Mutating a nanobody against AllS

The target is the HTH-type transcriptional activator AllS from Gammaproteobacteria.

Target sequence: MKANSDELITFVTVVENGSFSRAAERLGQANSVVSRTVKKLENKLGVTLLNRTTRQISLTQEGKTISARCKRC

Starting nanobody, numbered sequentially along the chain: QVQLVESGGGSVQAGGSLRLSCAASGQTSSILGYGWFRQAPGKEREGVAALTTIFRTPYYADSVKGRFTVSLDNAKNTVYLQMNSLKPEDTALYYCAAQTGITEDKLKAEYYQYWGQGTQVTVSA

Predicted starting complex, target first:
């Protein structure tokens, strides 16, 4: 199953902005839509890309790899 | 664990330039951002510049925009701060810092887990 460009752009926007809320604001979407879109991408790829804590978002190795491949998205 | 060692500080006249270096060692693959901070005597530490490691997106304090440039040599695990058009108010102890997470504010010291010992920059009139 292939990731589509909207899902990849959503993921990259979260990584770049450091939060789901700021990514949602920038994309003009609800926070829940951004969260579900990232989850949908993870499900399609069969891997976890990021984890949330109370203070920050950490990237898994797979999240780093996909982010690096998509920096020209 | 990550270790950070700054170098390149010194004295320069106003209008001059300096380039700071920060060599990172240890578990450097865990680093998702670098920051430069400074503290002048009697003032609070402030964020100066930051760079994300994946996208290499730079962030600058308003007081240094257009004069300072942050960059990263990934092969050497070394981050740089090129400081041009220096002013006496840039005089401070400059710290390199590293974070292992992604945060909204790249210039907020509390989001950085690893710190260098600092390098002094002195700009005379």
């Amino acid at each position: 199953m292939k990731a589509n460009s909207d899902e990849l752009i959503t993921f990259v926007t979260v990584v770049e902005n450091g939060s789901f809320s700021r990514a949602a604001e920038r994309l003009g979407q609800a926070n829940s839509v951004v969260s579900r879109t990232v989850k949908k991408l993870e499900n399609k790829l069969g891997v976890t890309l990021l984890n949330r804590t109370t203070r920050q978002i950490s990237l898994t190795q797979e999240g780093k790899t996909i982010s690096a491949r998509c920096k020209r998205c | 664990q990550v270790q950070l060692v700054e170098s390149g500080g010194g004295s320069v006249q106003a209008g001059g330039s300096l380039r700071l270096s920060c060599a990172a060692s240890g578990q450097t693959s865990s680093i998702l951002g670098y920051g430069w901070f400074r503290q002048a005597p009697g003032k609070e530490r402030e964020g100066v510049a930051a760079l994300t490691t994946i996208f290499r997106t730079p962030y600058y304090a308003d007081s240094v925009k257009g004069r300072f440039t942050v960059s990263l040599d990934n092969a050497k695990n070394t981050v740089y701060l090129q400081m041009n058009s220096l002013k006496p108010e840039d005089t401070a102890l400059y710290y390199c810092a590293a974070q292992t997470g992604i945060t909204e504010d790249k210039l907020k010291a509390e989001y950085y887990q690893y710190w260098g010992q600092g390098t002094q920059v002195t700009v005379s009139a």

All structures and binding effects here were predicted, so experiments might tell a different story.

Round 1 made S30D in CDR1, and predicted affinity rose. Serine had only grazed the target's K64, whereas aspartate formed a salt bridge with it. That charge pairing apparently outweighed a lost hydrogen bond between the binder's E110 backbone and target R55. D30 was kept.

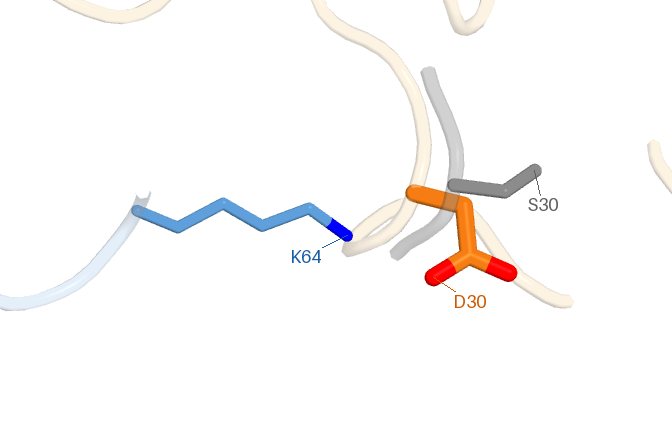
S30D beside target K64, with the old side chain gray, the new one orange and target residues blue. Only one of the repeated predictions is pictured each time, with dashes for its possible hydrogen bonds; some don't hold up in repeat predictions, and the text doesn't count them.

Round 2 tried I102M in CDR3, which improved predicted binding and was carried forward. Methionine preserved the backbone-to-backbone hydrogen bond with target I57 and still lay against V15 and G18, but gave up packing against I57 and L59. The contacts don't explain the gain, though an unbranched side chain may fit more easily here.

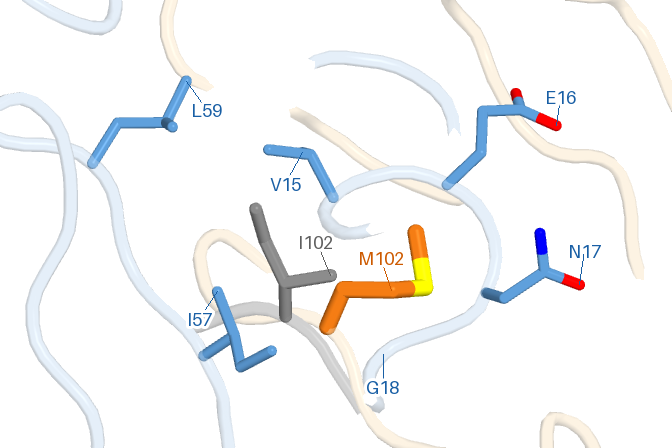
I102M among target V15, G18, I57 and L59.

In round 3, Y59V with M102L fell far below the best design so far in silico, and both were dropped. In CDR2, valine lost the tyrosine's faint contact with target N17 and R26. Leucine held the backbone bond to target I57 and traded G18 for L59. The binder's D30 and T52 also lost their polar links to target K64 and E16, which may have mattered more.

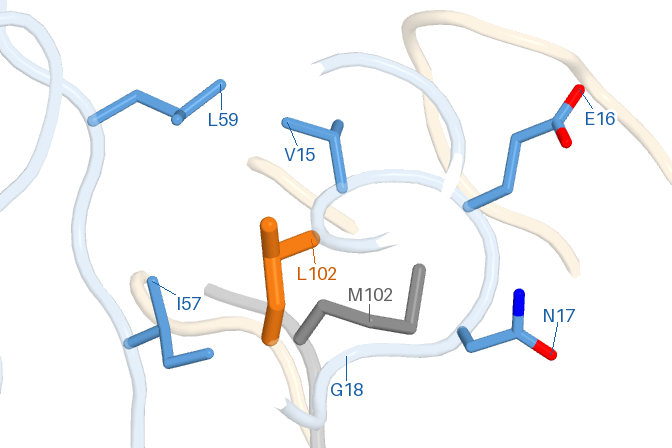
M102L with target V15, G18, I57 and L59.

Round 4 tested K106H in CDR3, and predicted affinity fell. Like lysine, histidine hydrogen-bonded to the target's E16 backbone, but the nanobody shifted and its D30 lost the salt bridge to target K64. Perhaps the shorter side chain could only reach by moving the whole binder. K106 stayed.

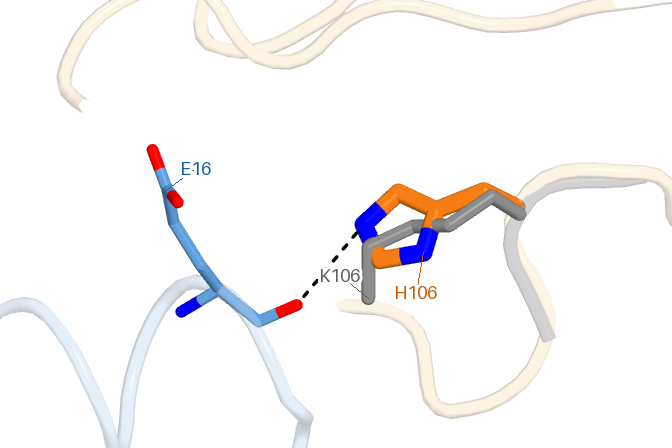
K106H near target E16, with the old binder superimposed on the new pose.

Round 5 combined I54L and G101A, which outperformed the best design so far in silico. Binder residue 54 moved from target E16 to V15 and S67, both in helices. Alanine settled against target Q56 and S58, which glycine had scarcely reached, so its methyl group plausibly filled a small gap. Both were kept, though their contributions could not be separated.

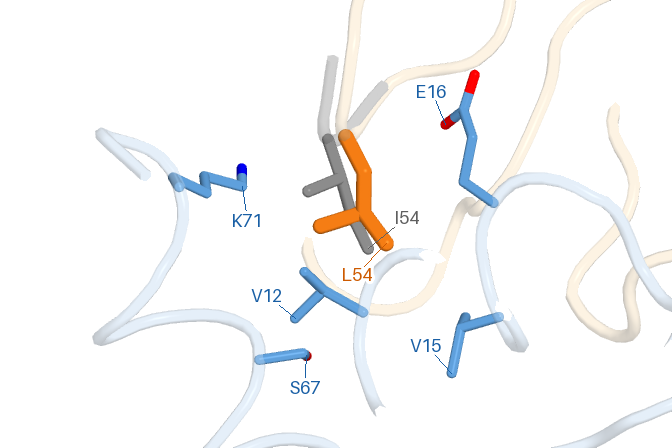
I54L among target V15, E16 and S67.

Round 6 paired F55M with Y111E, and predicted binding was greatly reduced. Methionine reproduced the phenylalanine's contacts with target V12 and E16, while glutamate only brushed Q56 and formed no salt bridge with nearby R55. Indirect losses may have contributed: binder T57 stopped bonding to target E16, and binder A101 left target S58. Neither mutation was retained.

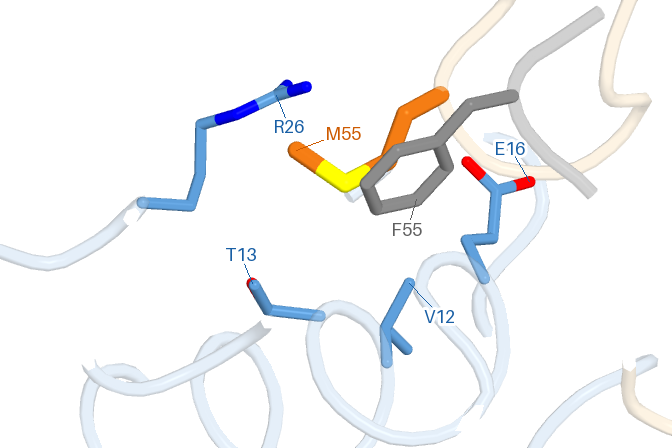
F55M beside target V12, T13 and E16.

Round 7 introduced Y59P and E104P, a pair expected to hurt badly and discarded. The binder's E104 had rested against target S19 and formed a salt bridge with R22. The variant could not be placed reliably on the target, so its contacts are unknown. Proline restricts the backbone and removes an amide hydrogen, so either mutation could have distorted the binder.

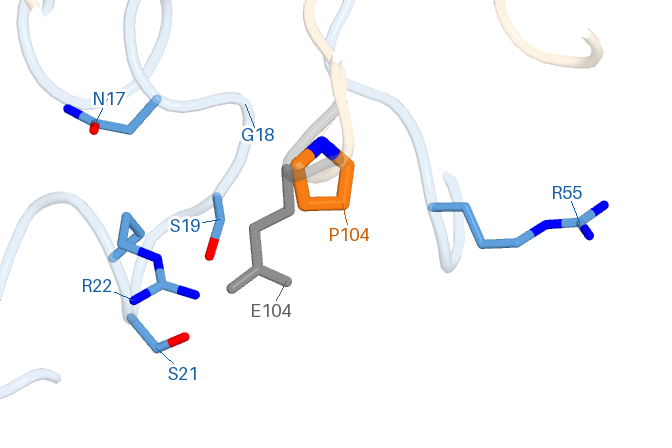
E104P near target S19 and R22, with the variant overlaid on the earlier design's pose.

With Y59H and M102V in round 8, predicted affinity fell sharply, and the pair was rejected. Histidine made no lasting contact. Valine touched target V15, G18, I57 and L59, much as the original isoleucine had, while the binder's F55 lost its backbone bond to target E16. Branching next to the backbone may suit position 102 poorly, although losing the tyrosine could also explain the result.

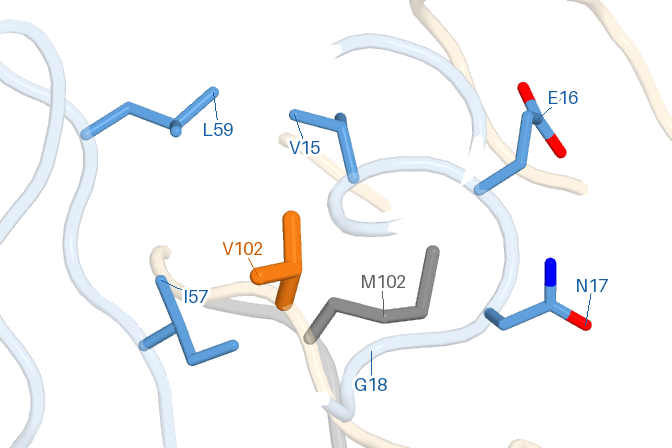
M102V surrounded by target V15, G18, I57 and L59.

Round 9, F55V plus T103Q, underperformed in silico and was set aside. The smaller valine kept hold of target E16 but no longer reached V12, while glutamine extended from target Q56 to R55. As in round 6, binder T57 and A101 lost contacts, suggesting that the phenylalanine ring helped seat the wider interface.

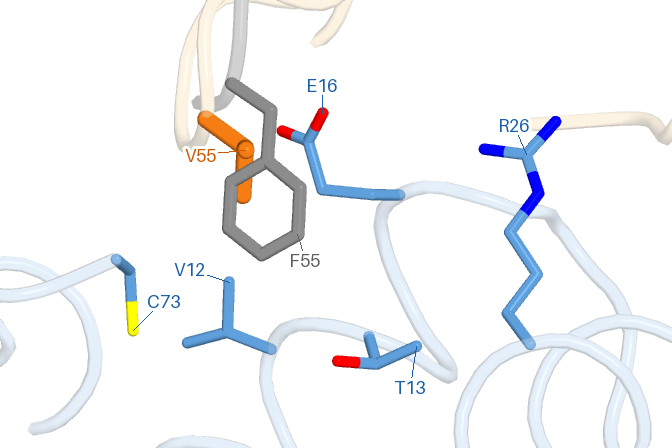
F55V beside target V12, T13 and E16.

Round 10 brought T103S and Y111D, and predicted binding improved. Serine made only glancing contacts where threonine had leaned on target Q56. Aspartate, replacing a loosely engaged tyrosine, formed a salt bridge with target R55 and a backbone hydrogen bond to Q56, and the binder's A101 backbone bonded to Q56 too. The charge pair is a plausible cause, but it was not tested alone. Both mutations went forward.

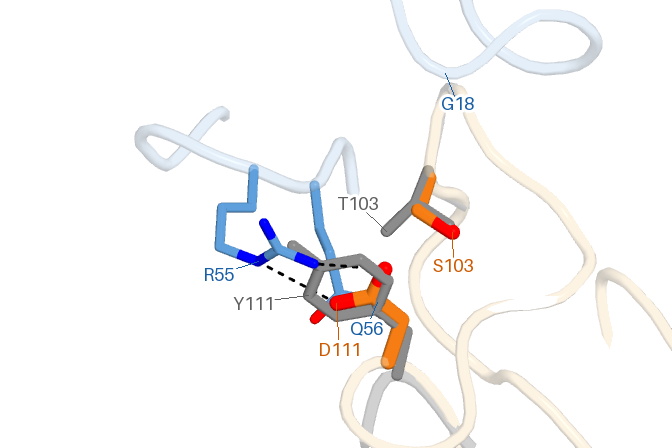
T103S and Y111D with target G18, R55 and Q56.

E104L, in round 11, left predicted binding essentially unchanged. Leucine still lay against target S19 and R22, without the glutamate's hydrogen bond or salt bridge. Those polar links apparently added little net benefit, or nonpolar contact made up for them. E104 was retained.

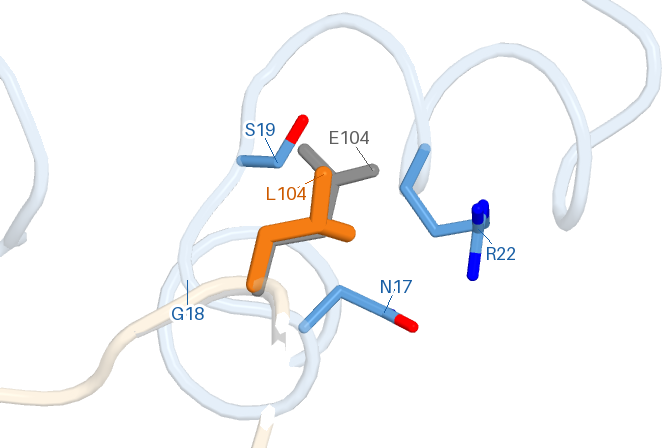
E104L next to target S19 and R22.

Round 12 tried L54R, which performed about level with the best design so far in silico. Arginine exchanged contact with target V15 for V12 and hydrogen-bonded to S67 and the C70 backbone. The cost of stripping water from a charged group may have offset those bonds. L54 remained.

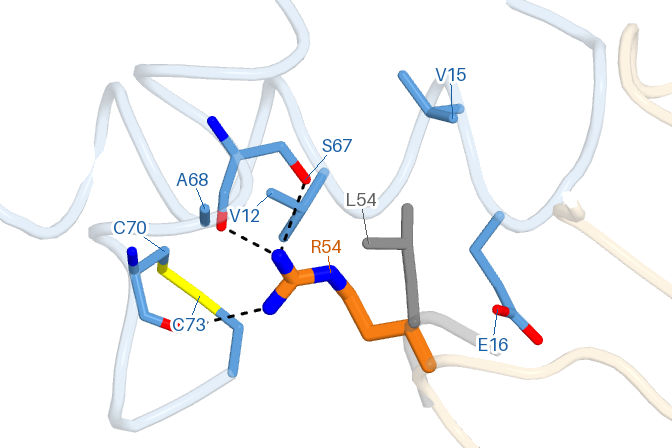
L54R among target V12, V15, S67 and C70.

Round 13 restored two starting residues through M102I and D111Y, and predicted affinity dropped steeply. Isoleucine made the same contacts as methionine, while tyrosine lay along target R55 and Q56 without the aspartate's salt bridge or backbone bond. This agreed with rounds 2 and 10 without showing which reversal cost more. Neither was adopted.

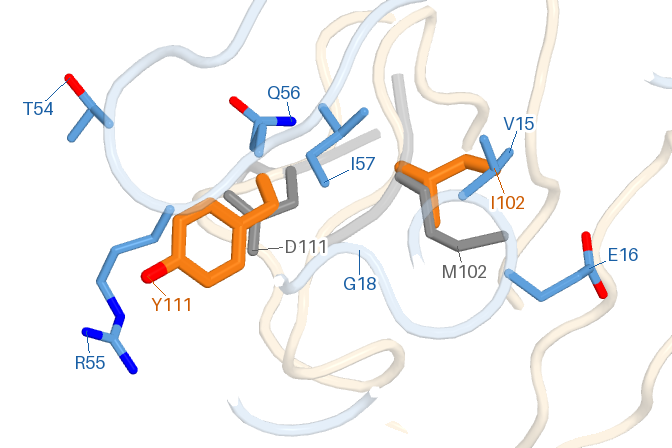
M102I and D111Y with target V15, G18, R55, Q56 and I57.

In round 14, Y59R with E104Y reduced predicted binding and was dropped. Arginine found no stable partner on the target. The new tyrosine gave up the bond to target S19 and the salt bridge to R22, instead lying against N17 and R22 and pairing backbones with N17. Since round 11 had tolerated losing those polar links, the ring's bulk or the change at 59 seems a likelier cause.

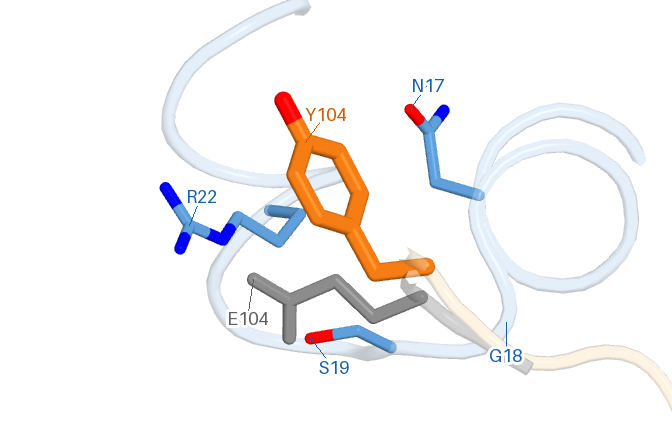
E104Y near target N17, S19 and R22.

Round 15 combined L32K and T52S, which underperformed severely in silico and were not kept. Leucine had covered target V15, and threonine had both touched and hydrogen-bonded to target E16. No trustworthy arrangement of the complex emerged, so any explanation is tentative, but placing a charge against a nonpolar valine is generally costly.

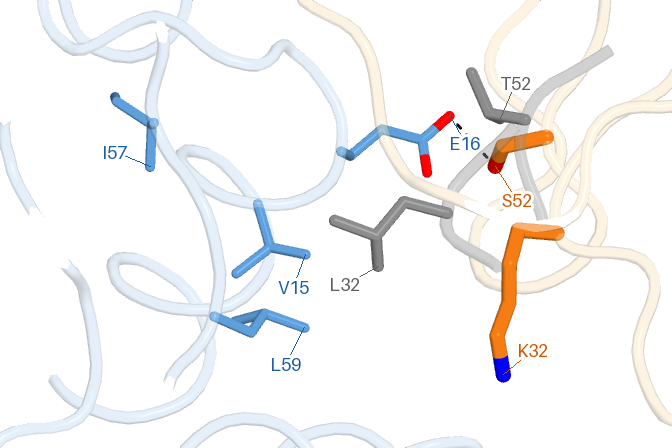
T52S and L32K with target V15, E16, I57 and L59.

Round 16 made L32G alone, and predicted affinity fell a long way. Glycine lost the contact with target V15, and the binder's L54 and F55 came away from target V15 and T13 respectively. The leucine probably served as a hydrophobic anchor, though glycine may also have loosened CDR1. L32 stayed.

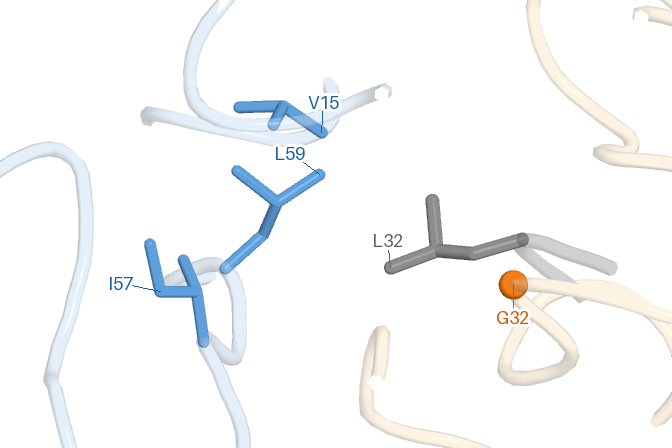
L32G facing target V15, I57 and L59.

Round 17 paired D30F with M102L, a combination expected to help, and both were kept. Phenylalanine replaced the salt bridge with packing against target Q61 and K64, whose long side chains offer nonpolar surface. Leucine moved from target V15 and G18 to E16 while holding the I57 backbone bond, and binder L32 gained contact with target L59. Neither mutation can take sole credit, but the result cast more suspicion on Y59V in round 3.

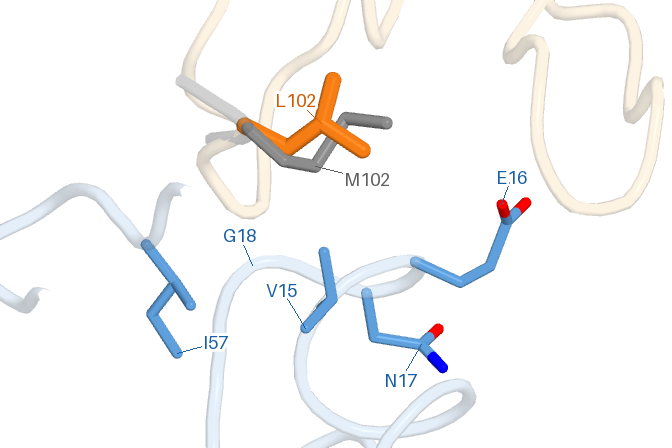
M102L alongside target V15, E16, G18 and I57.

Round 18 tested L32F with E104H, and predicted binding was much reduced. The nanobody shifted, with phenylalanine leaving target V15 for the region around K64, S67 and K71, and histidine leaving target S19 for G18, R22, Q56 and I57. The binder's F30 and A101 lost contact with target Q61 and Q56 respectively. The new rings may not have fitted the earlier arrangement, and both were discarded.

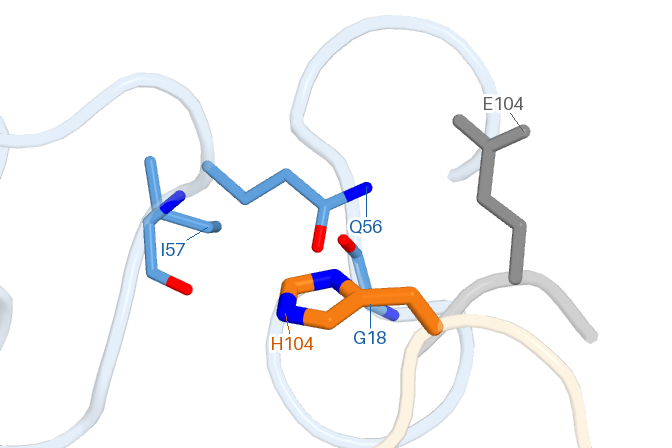
E104H near target G18, Q56 and I57, with the old binder superimposed on the new pose.

The best design overall came from round 17 and far outperformed the starting nanobody in silico, with a confidently modelled interface. Relative to the start, it carried S30F, I54L, G101A, I102L, T103S and Y111D.

Final sequence: QVQLVESGGGSVQAGGSLRLSCAASGQTSFILGYGWFRQAPGKEREGVAALTTLFRTPYYADSVKGRFTVSLDNAKNTVYLQMNSLKPEDTALYYCAAQTALSEDKLKAEDYQYWGQGTQVTVSA

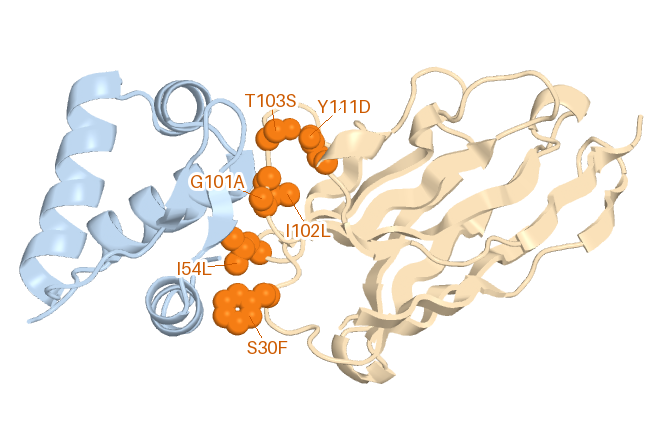
The final complex, with the target pale blue, the binder pale orange and side chains that differ from the start as orange spheres.

For this target, the predictions favor hydrophobic cover over its helix carrying V12, V15 and E16. That means leucine at binder position 32 and, on evidence from paired mutations, leucine at 54 and phenylalanine at 55. Around them, binder T52, T57 and K106 supply hydrogen bonds to target E16. Binder position 30 can meet target K64 with either an acid or an aromatic ring.

In CDR3, they favor alanine at 101 and methionine or leucine at 102, whose backbone pairs with the target strand at I57. Aspartate at 111, introduced alongside serine at 103, complements target R55, while binder position 104 accepts glutamate or leucine.

They argue against glycine at binder position 32 and histidine at 106. With less certainty, since the mutations mostly came in pairs, they also disfavor lysine or phenylalanine at 32, beta-branched residues at 102, proline or aromatic rings at 104, and replacing the binder's Y59, even though it hardly contacts the target.